# Side-chain substitutions in a minibinder against a DUF2059 protein

The target was a DUF2059 domain-containing protein from Nitrospirota.

Target sequence: MHSIERVHHVGIAFTALLGWFYCVMPVSGLIAVDEAAAIENAKAVKVEKLLTLIRISELEAEYDALTQKYIGEYEQQIRKSIGSTYSDVTGEKKKEIERLLDAFLKDIRKSIGQVESLHEHLKQAYSRSFGEDELDRLIAHYSSPLGEKDAGMKKSAAIEYNTMWTAQFMNQYKARVEKLFQVVAVVARGKGKQGA

Starting minibinder sequence: MKKKKGEKFLPEEVPFVDFQLFGIKEHAKYVLAKTKDKEIKKELKEVIKKAKELKKELDKHEWVDEDLVEEAEKELKETVERAR

The two are predicted to dock like this:
Amino acid sequence: MHSIERVHHVGIAFTALLGWFYCVMPVSGLIAVDEAAAIENAKAVKVEKLLTLIRISELEAEYDALTQKYIGEYEQQIRKSIGSTYSDVTGEKKKEIERLLDAFLKDIRKSIGQVESLHEHLKQAYSRSFGEDELDRLIAHYSSPLGEKDAGMKKSAAIEYNTMWTAQFMNQYKARVEKLFQVVAVVARGKGKQGA
Amino acid sequence: MKKKKGEKFLPEEVPFVDFQLFGIKEHAKYVLAKTKDKEIKKELKEVIKKAKELKKELDKHEWVDEDLVEEAEKELKETVERAR
């Protein structure tokens, strides 16, 4: 098994290794993987059902939608402020300001996109913390009227809690926005840097 | 560091104040859509109206009374707490 994953970059050797690689893999590895995957899939199916009943995918979708709305508004207001402030700037300076703004907003969105999925995080946590019998009991509970009410209340409370932190969302980018405007000012007017 | 009437926010400050007003409005709208209490609805509609008026002042003058923004935010928080 150790030598199978090694691929030579020499053309003739590469062709021979590919042929050997295809012939060996389908027989043994697929059978063992299929059995292990079937066992994991059975428990994973129960975890996914539980996460659906406690509305984690719905909650995550609402968080993502709120985040995109807030970032979109923030982007719009930054563009509006720069456009208003430097409305007299044209030509190559305008193009450079637009490139700086686009790069900045791309970096902000990249930072946000690196956050781990709530759904995936909870999937892992439930898989680690509960056996199949315990998952069956949780599923039965959250399929009941009381469990359904509890799941609904928790989702609503979580969303309300998130919207209370809108101002904090803004504060994490304040220094980066100030830096952007300093750089834009230098491009637009050719004046010296502030306090550097 | 509140600016007085007649002063202007720096260009980099305007998006922060604008977003604060946007956040107040969006939070109020979210709770408004889910509450059935008539008095809470009325109060949330007033918060939304205040936020929109402050936004108009900001757009026109590049300044808004920050005490009024804070007041609107406080009214929102108190009303939301009673809506629970």
């Amino acid at each position: 098994m150790h030598s199978i994953e090694r691929v030579h970059h020499v053309g003739i050797a590469f062709t021979a290794l590919l042929g050997w690689f295809y012939c060996v893999m389908p027989v043994s590895g697929l059978i063992a993987v299929d059995e292990a995957a079937a066992i994991e899939n059975a428990k994973a199916v129960k975890v996914e059902k539980l996460l659906t009943l406690i509305r984690i995918s719905e909650l995550e979708a609402e968080y993502d939608a709120l985040t995109q709305k807030y970032i979109g508004e923030y982007e719009q207001q930054i563009r509006k402020s720069i456009g208003s402030t430097y409305s007299d700037v044209t030509g190559e300076k305008k193009k450079e300001i637009e490139r700086l703004l686009d790069a900045f907003l791309k970096d902000i969105r990249k930072s946000i996109g690196q956050v781990e999925s709530l759904h995936e995080h909870l999937k892992q946590a439930y898989s680690r913390s509960f056996g199949e019998d315990e998952l069956d009991r949780l599923i039965a509970h959250y399929s009941s009227p009381l469990g359904e009410k509890d799941a609904g209340m928790k989702k609503s409370a979580a969303i309300e809690y998130n919207t209370m932190w809108t101002a904090q969302f803004m504060n994490q980018y304040k220094a980066r926005v100030e830096k952007l405007f300093q750089v834009v000012a230098v491009v637009a007017r050719g004046k010296g840097k502030q306090g550097a | 560091m509140k600016k007085k009437k007649g002063e202007k926010f720096l260009p980099e400050e305007v998006p922060f104040v604008d977003f604060q007003l946007f956040g107040i409005k969006e939070h109020a709208k979210y709770v408004l859509a889910k509450t059935k209490d008539k008095e809470i609805k009325k109060e949330l509609k007033e918060v939304i109206k205040k936020a929109k008026e402050l936004k108009k002042e900001l757009d026109k003058h590049e300044w808004v009374d920050e005490d009024l923004v804070e007041e609107a935010e406080k009214e929102l928080k108190e009303t939301v707490e009673r809506a629970r």

All structures and changes in binding described here were predicted by computer, and none was measured in the lab.

## 1. D18L

With the binder substitution D18L, predicted binding stayed about where it was. D18, in the binder's first helix, rested against target Q77 and lay close to target E73, another negative charge. Leucine kept the Q77 contact and removed the pairing of like charges, but that brought no clear benefit. The starting design remained the baseline, the best design so far and the parent of the next variant.

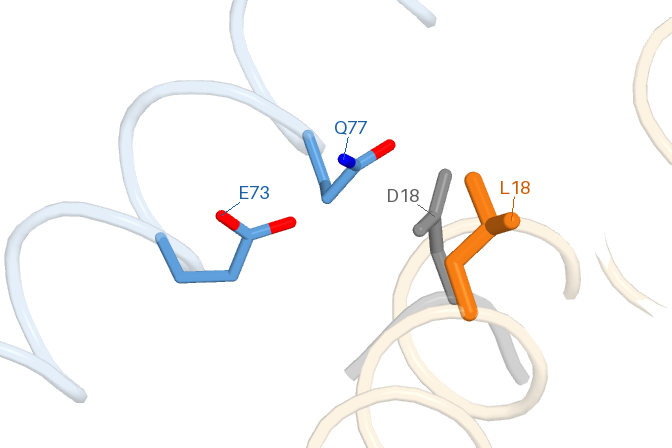
D18L beside target E73 and Q77, with the old side chain in gray, the new one in orange and target residues in blue. Dashes in these pictures mark polar contacts in a single prediction; only those that persist from model to model count as bonds in the text.

## 2. F19R

After F19R, predicted binding was worse than the baseline's. Binder F19 had nestled among target Y70, E73, Y74, T166, F169 and M170, a patch rich in aromatic and nonpolar groups. The arginine variant could not be placed reliably on the target, so its contacts were unknown. A charged group was probably a poor replacement for a ring in such surroundings, and F19 was kept.

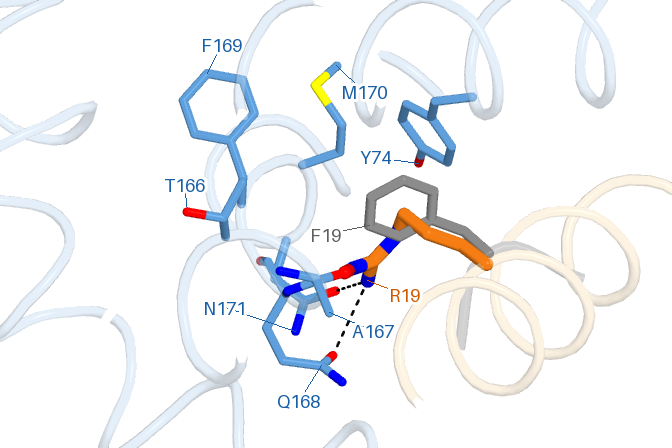
F19R with target Y74, T166, A167, Q168, F169, M170 and N171.

## 3. F22R

The outcome of F22R was a predicted loss of binding. One helical turn beyond F19, binder F22 lay against target K69, Y70 and E73. Arginine might in principle have paired with E73, but it would also have brought a positive charge near K69 and given up the aromatic ring. With no dependable model of the complex, those costs remained inferences. The substitution was dropped.

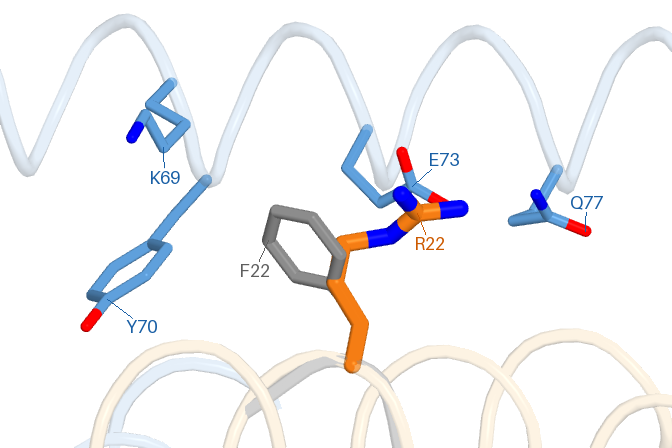
The F22R variant laid onto the earlier design's pose, with target K69, Y70, E73 and Q77.

## 4. E26P

Once E26P was introduced, the design became a weaker binder in the prediction. Binder E26 had formed a salt bridge with target K69 and touched target Y70, whereas the proline variant's position on the target was uncertain. Proline lacks the backbone NH needed for a helical hydrogen bond, so it may have distorted the first helix as well as removing the charge. The baseline was unchanged.

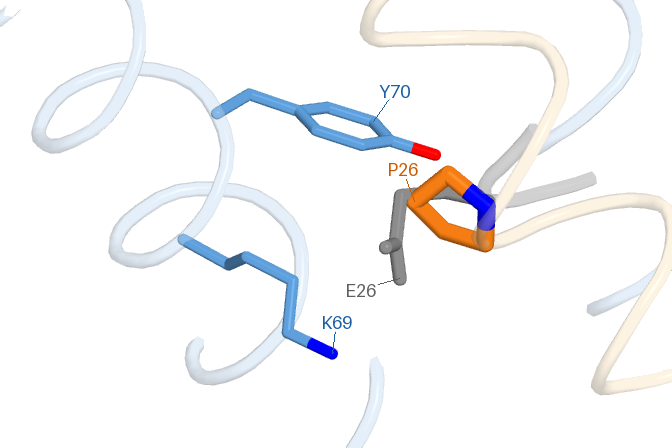
The E26P variant superimposed on the earlier design's pose, with target K69 and Y70.

## 5. E26N

E26N left the binder's predicted hold on the target much as it was. Asparagine replaced the salt bridge with hydrogen bonds to target K69 and Y70 and still leaned against Y70. Elsewhere, binder F19 lost contact with target E73 and T166. The salt bridge thus looked replaceable, suggesting that proline's trouble had lain more with the backbone. With no gain to show, E26N was not carried forward.

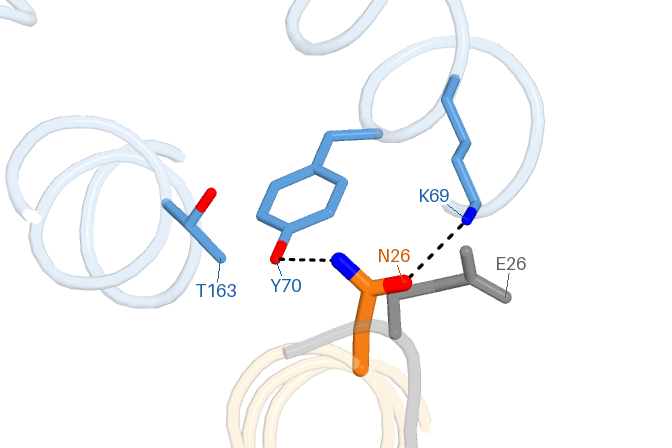
E26N with target K69, Y70 and T163.

## 6. G23H

With G23H, predicted binding improved. Lacking a side chain, binder G23 had only grazed target T166. Histidine reached across to target Y70, T163 and A167 and made a hydrogen bond with Y70.

Filling this space with a ring capable of hydrogen bonding plausibly outweighed the contacts lost elsewhere, between binder E12 and target E178 and between binder F19 and target E73. Replacing a flexible glycine may also have steadied the helix. The G23H variant became the baseline.

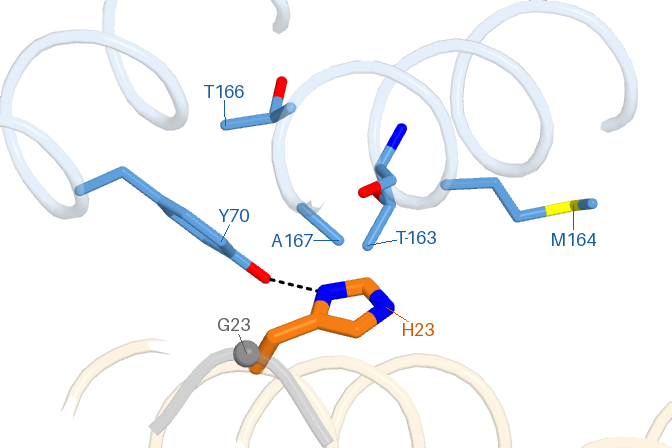
G23H with target Y70, T163, M164, T166 and A167.

## 7. F19W

Predicted binding stayed put with F19W. In the new baseline, binder F19 touched target Y70, T166, A167 and M170. Tryptophan kept all of these and added target Y74, which also came into contact with binder P15. The site seemed to accept a larger aromatic side chain where it had not accepted arginine, but the added contacts did not translate into an advantage. F19 stayed.

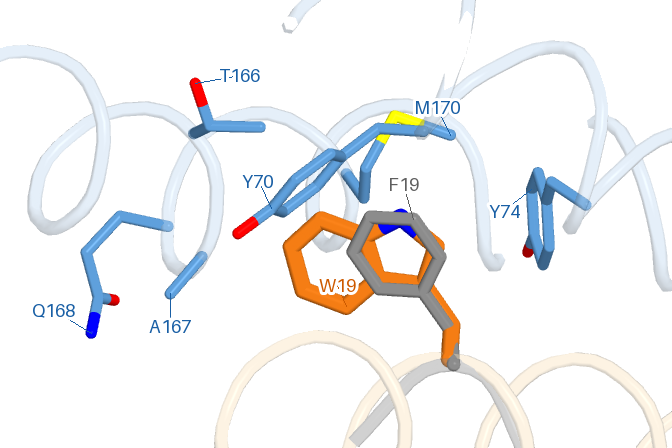
F19W with target Y70, Y74, T166, A167, Q168 and M170.

## 8. F16D

After F16D, computed binding fell below that of the baseline. Binder F16, early in the first helix, had pressed against target M170, K174 and V177. Aspartate retained only K174, and binder E26 also lost its packing against target K69. A short, charged side chain probably could not cover the nonpolar methionine and valine, and having a lysine nearby did not make up for it. F16 was retained.

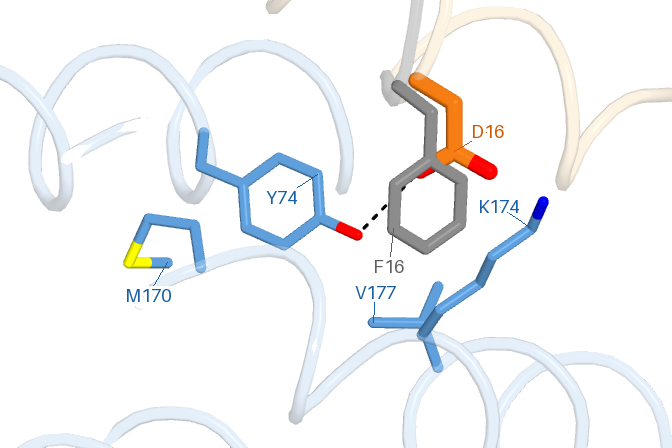
F16D with target Y74, M170, K174 and V177.

## 9. D18A

The result of D18A was a predicted gain in binding. Alanine preserved the contact with target Q77 while removing the negative charge beside target E73.

Charge relief alone could not explain this, because leucine had done the same without a gain. Alanine's small size and strong helical preference may have suited the position better, although leucine was tried before G23H was present. The contacts did not distinguish the two. D18A joined G23H in the baseline.

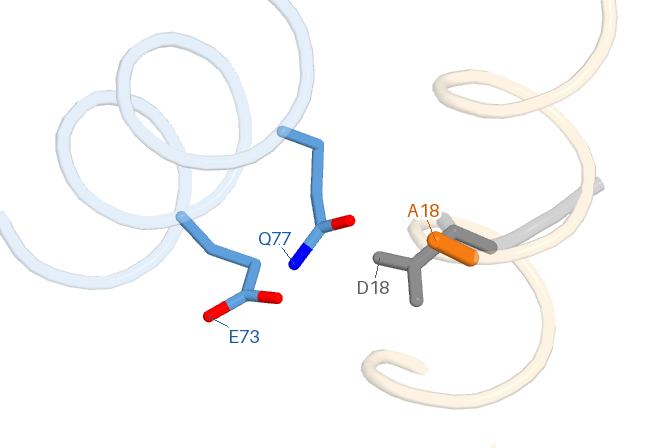
D18A with target E73 and Q77.

## 10. P11L

Once P11L was in place, the design was predicted to be a far weaker binder. Near the start of the first helix, binder P11 sat against target T85 and F181, and its backbone formed a hydrogen bond with target S81. No trustworthy arrangement emerged for the leucine variant. Since leucine is also nonpolar, proline's compact shape or its restraint on the backbone was probably what mattered. P11 was kept.

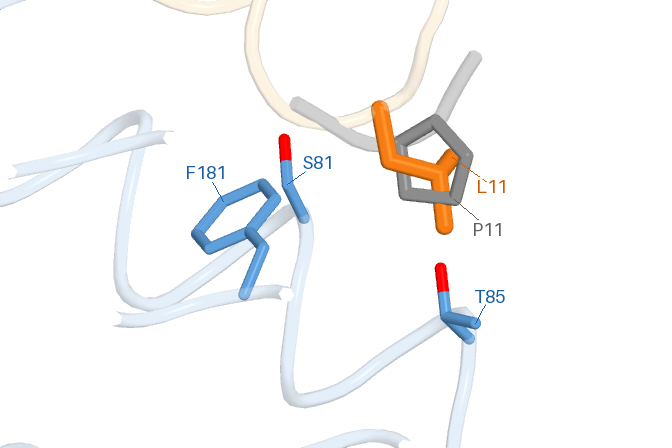
P11L with target S81, T85 and F181.

## 11. E26Q

E26Q left the modelled grip on the target essentially unchanged. Glutamine stayed against target Y70 but gave up the salt bridge to target K69, and binder F16 lost a contact with target Y74. As with asparagine, a neutral polar side chain served about as well as glutamate, further evidence that this position did not need a charge. The baseline kept E26.

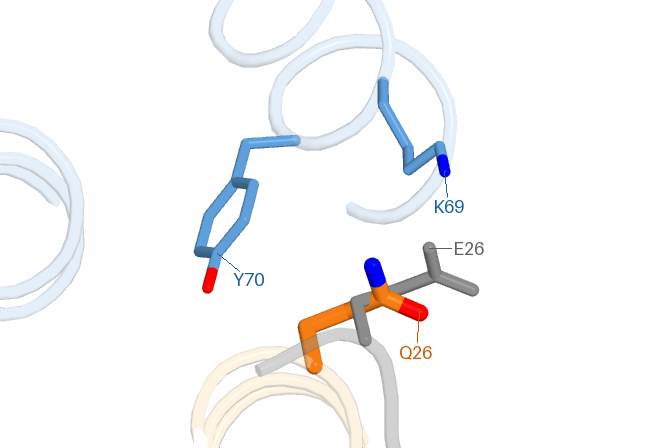
E26Q with target K69 and Y70.

## 12. P15D

With P15D, predicted binding suffered badly. Binder P15 had been tucked against target Q77, I78 and S81, and the aspartate variant could not be positioned with any certainty. One likely cost was moving a charged group out of water and up against the nonpolar I78, with no positive partner among those neighbors. The substitution was discarded.

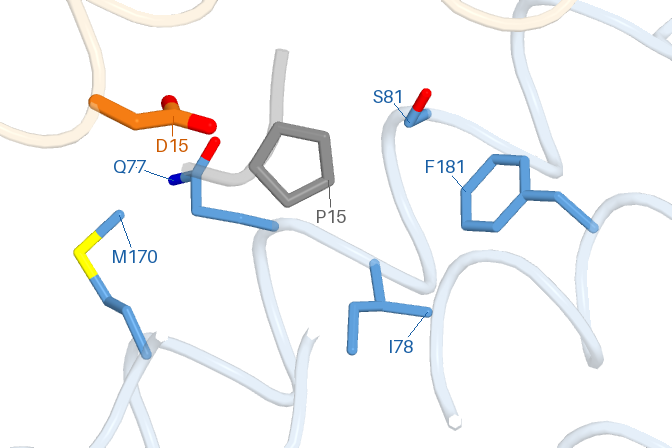
The P15D variant laid onto the earlier design's pose, with target Q77, I78, S81, M170 and F181.

## 13. F22D

Predicted binding went down sharply with F22D. Aspartate made a hydrogen bond to target Q77 but lost the ring's contacts with target K69, Y70 and E73. Binder E26 also came away from target Y70.

A new contact between binder P15 and target Y74 did not compensate, nor did the separation of binder K55 from the like-charged target K80. Both charges had now fared poorly at position 22, pointing to the ring's broad surface as the useful feature. F22 stayed.

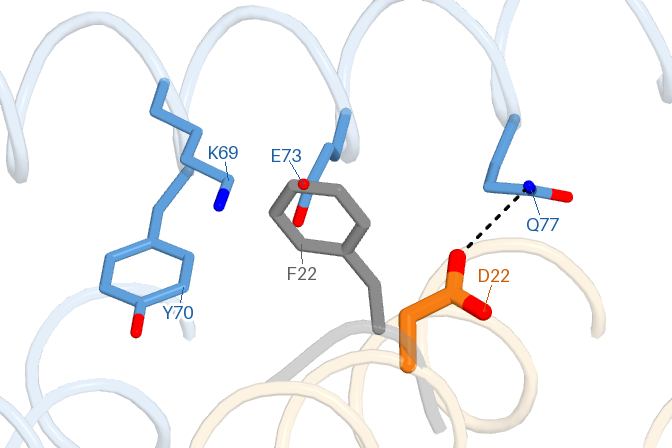
F22D with target K69, Y70, E73 and Q77.

## 14. P15V

After P15V, predicted binding was better than the baseline's. Valine kept proline's contacts with target Q77 and I78, let go of S81, and reached the aromatic target residues Y74 and F181. Binder F16 meanwhile traded target Y74 for E178, and binder R84 lost its salt bridge to target E160.

The branched, nonpolar side chain appeared to fit this largely hydrophobic patch more fully than proline, without the charge that aspartate had brought. P15V was carried forward with G23H and D18A.

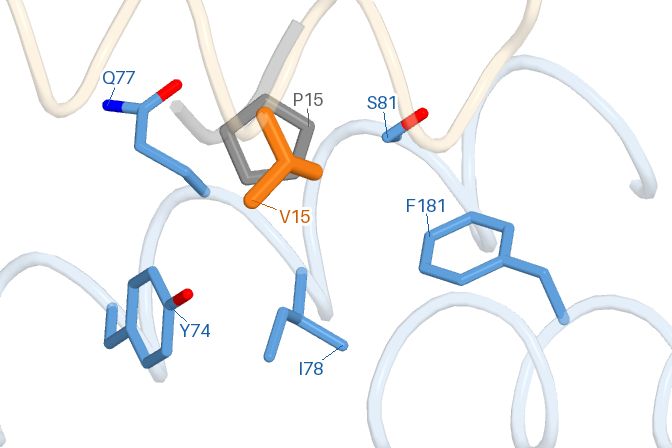
P15V with target Y74, Q77, I78, S81 and F181.

## 15. V15W

V15W left the binder's predicted hold far looser than the baseline's. Valine had fitted among target Y74, Q77, I78 and F181, while the tryptophan variant yielded no reliable binding geometry. Its double ring was probably too large for the space, which would mean that size mattered here as well as hydrophobicity. V15 was retained.

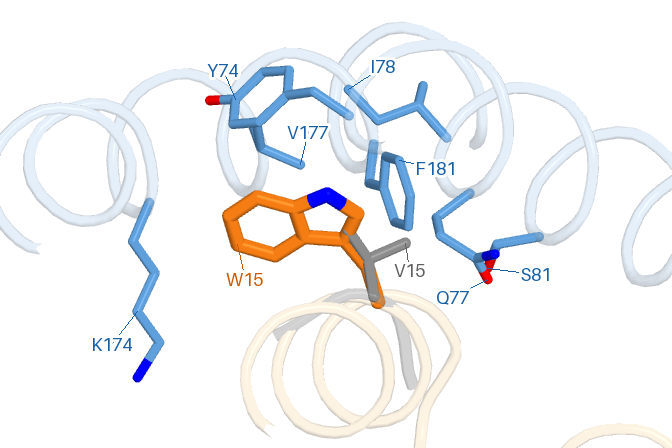
V15W with target Y74, Q77, I78, S81, K174, V177 and F181.

## The resulting design

The best design combined P15V, D18A and G23H, and it was predicted to bind far better than the starting sequence, with a confidently modelled interface.

Final sequence: MKKKKGEKFLPEEVVFVAFQLFHIKEHAKYVLAKTKDKEIKKELKEVIKKAKELKKELDKHEWVDEDLVEEAEKELKETVERAR

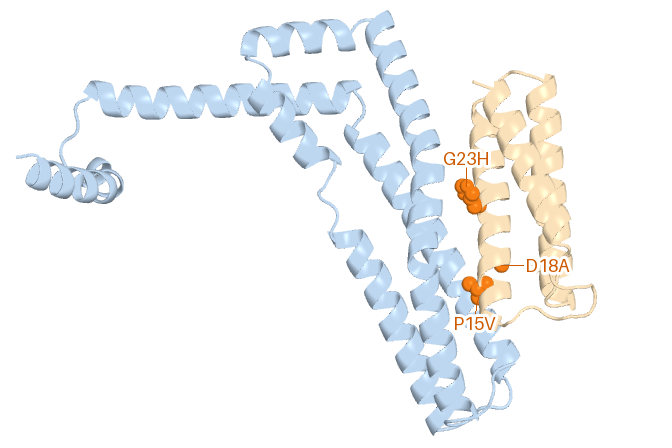
The whole final complex, with the target in pale blue, the binder in pale orange and the side chains changed by P15V, D18A and G23H as orange spheres.

## What this target wants from a binder

In the models, the binder's first helix carried most of the interface, lying against the target's helical stretches from K69 to T85 and from S156 to F181. Binder E12, H27 and Y30 contributed along that helix, while binder D59 formed a salt bridge with target K80 and binder E62 a hydrogen bond with target S84. None of these was varied, so their preferences remained unknown.

The predictions favored proline at binder position 11, a compact nonpolar side chain such as valine at 15, and aromatic rings at 16, 19 and 22, with room for tryptophan at 19. They preferred alanine at 18, beside target Q77, and histidine at 23, where it could both fill space and hydrogen bond to target Y70. Position 26 was more forgiving, accepting glutamate, glutamine or asparagine.

They disfavored aspartate at 15, 16 and 22, arginine at 19 and 22, leucine at 11, tryptophan at 15 and proline within the helix at 26. Overall, the predictions favored an unbroken helix with a largely uncharged central binding face, its side chains sized to the spaces the target offered.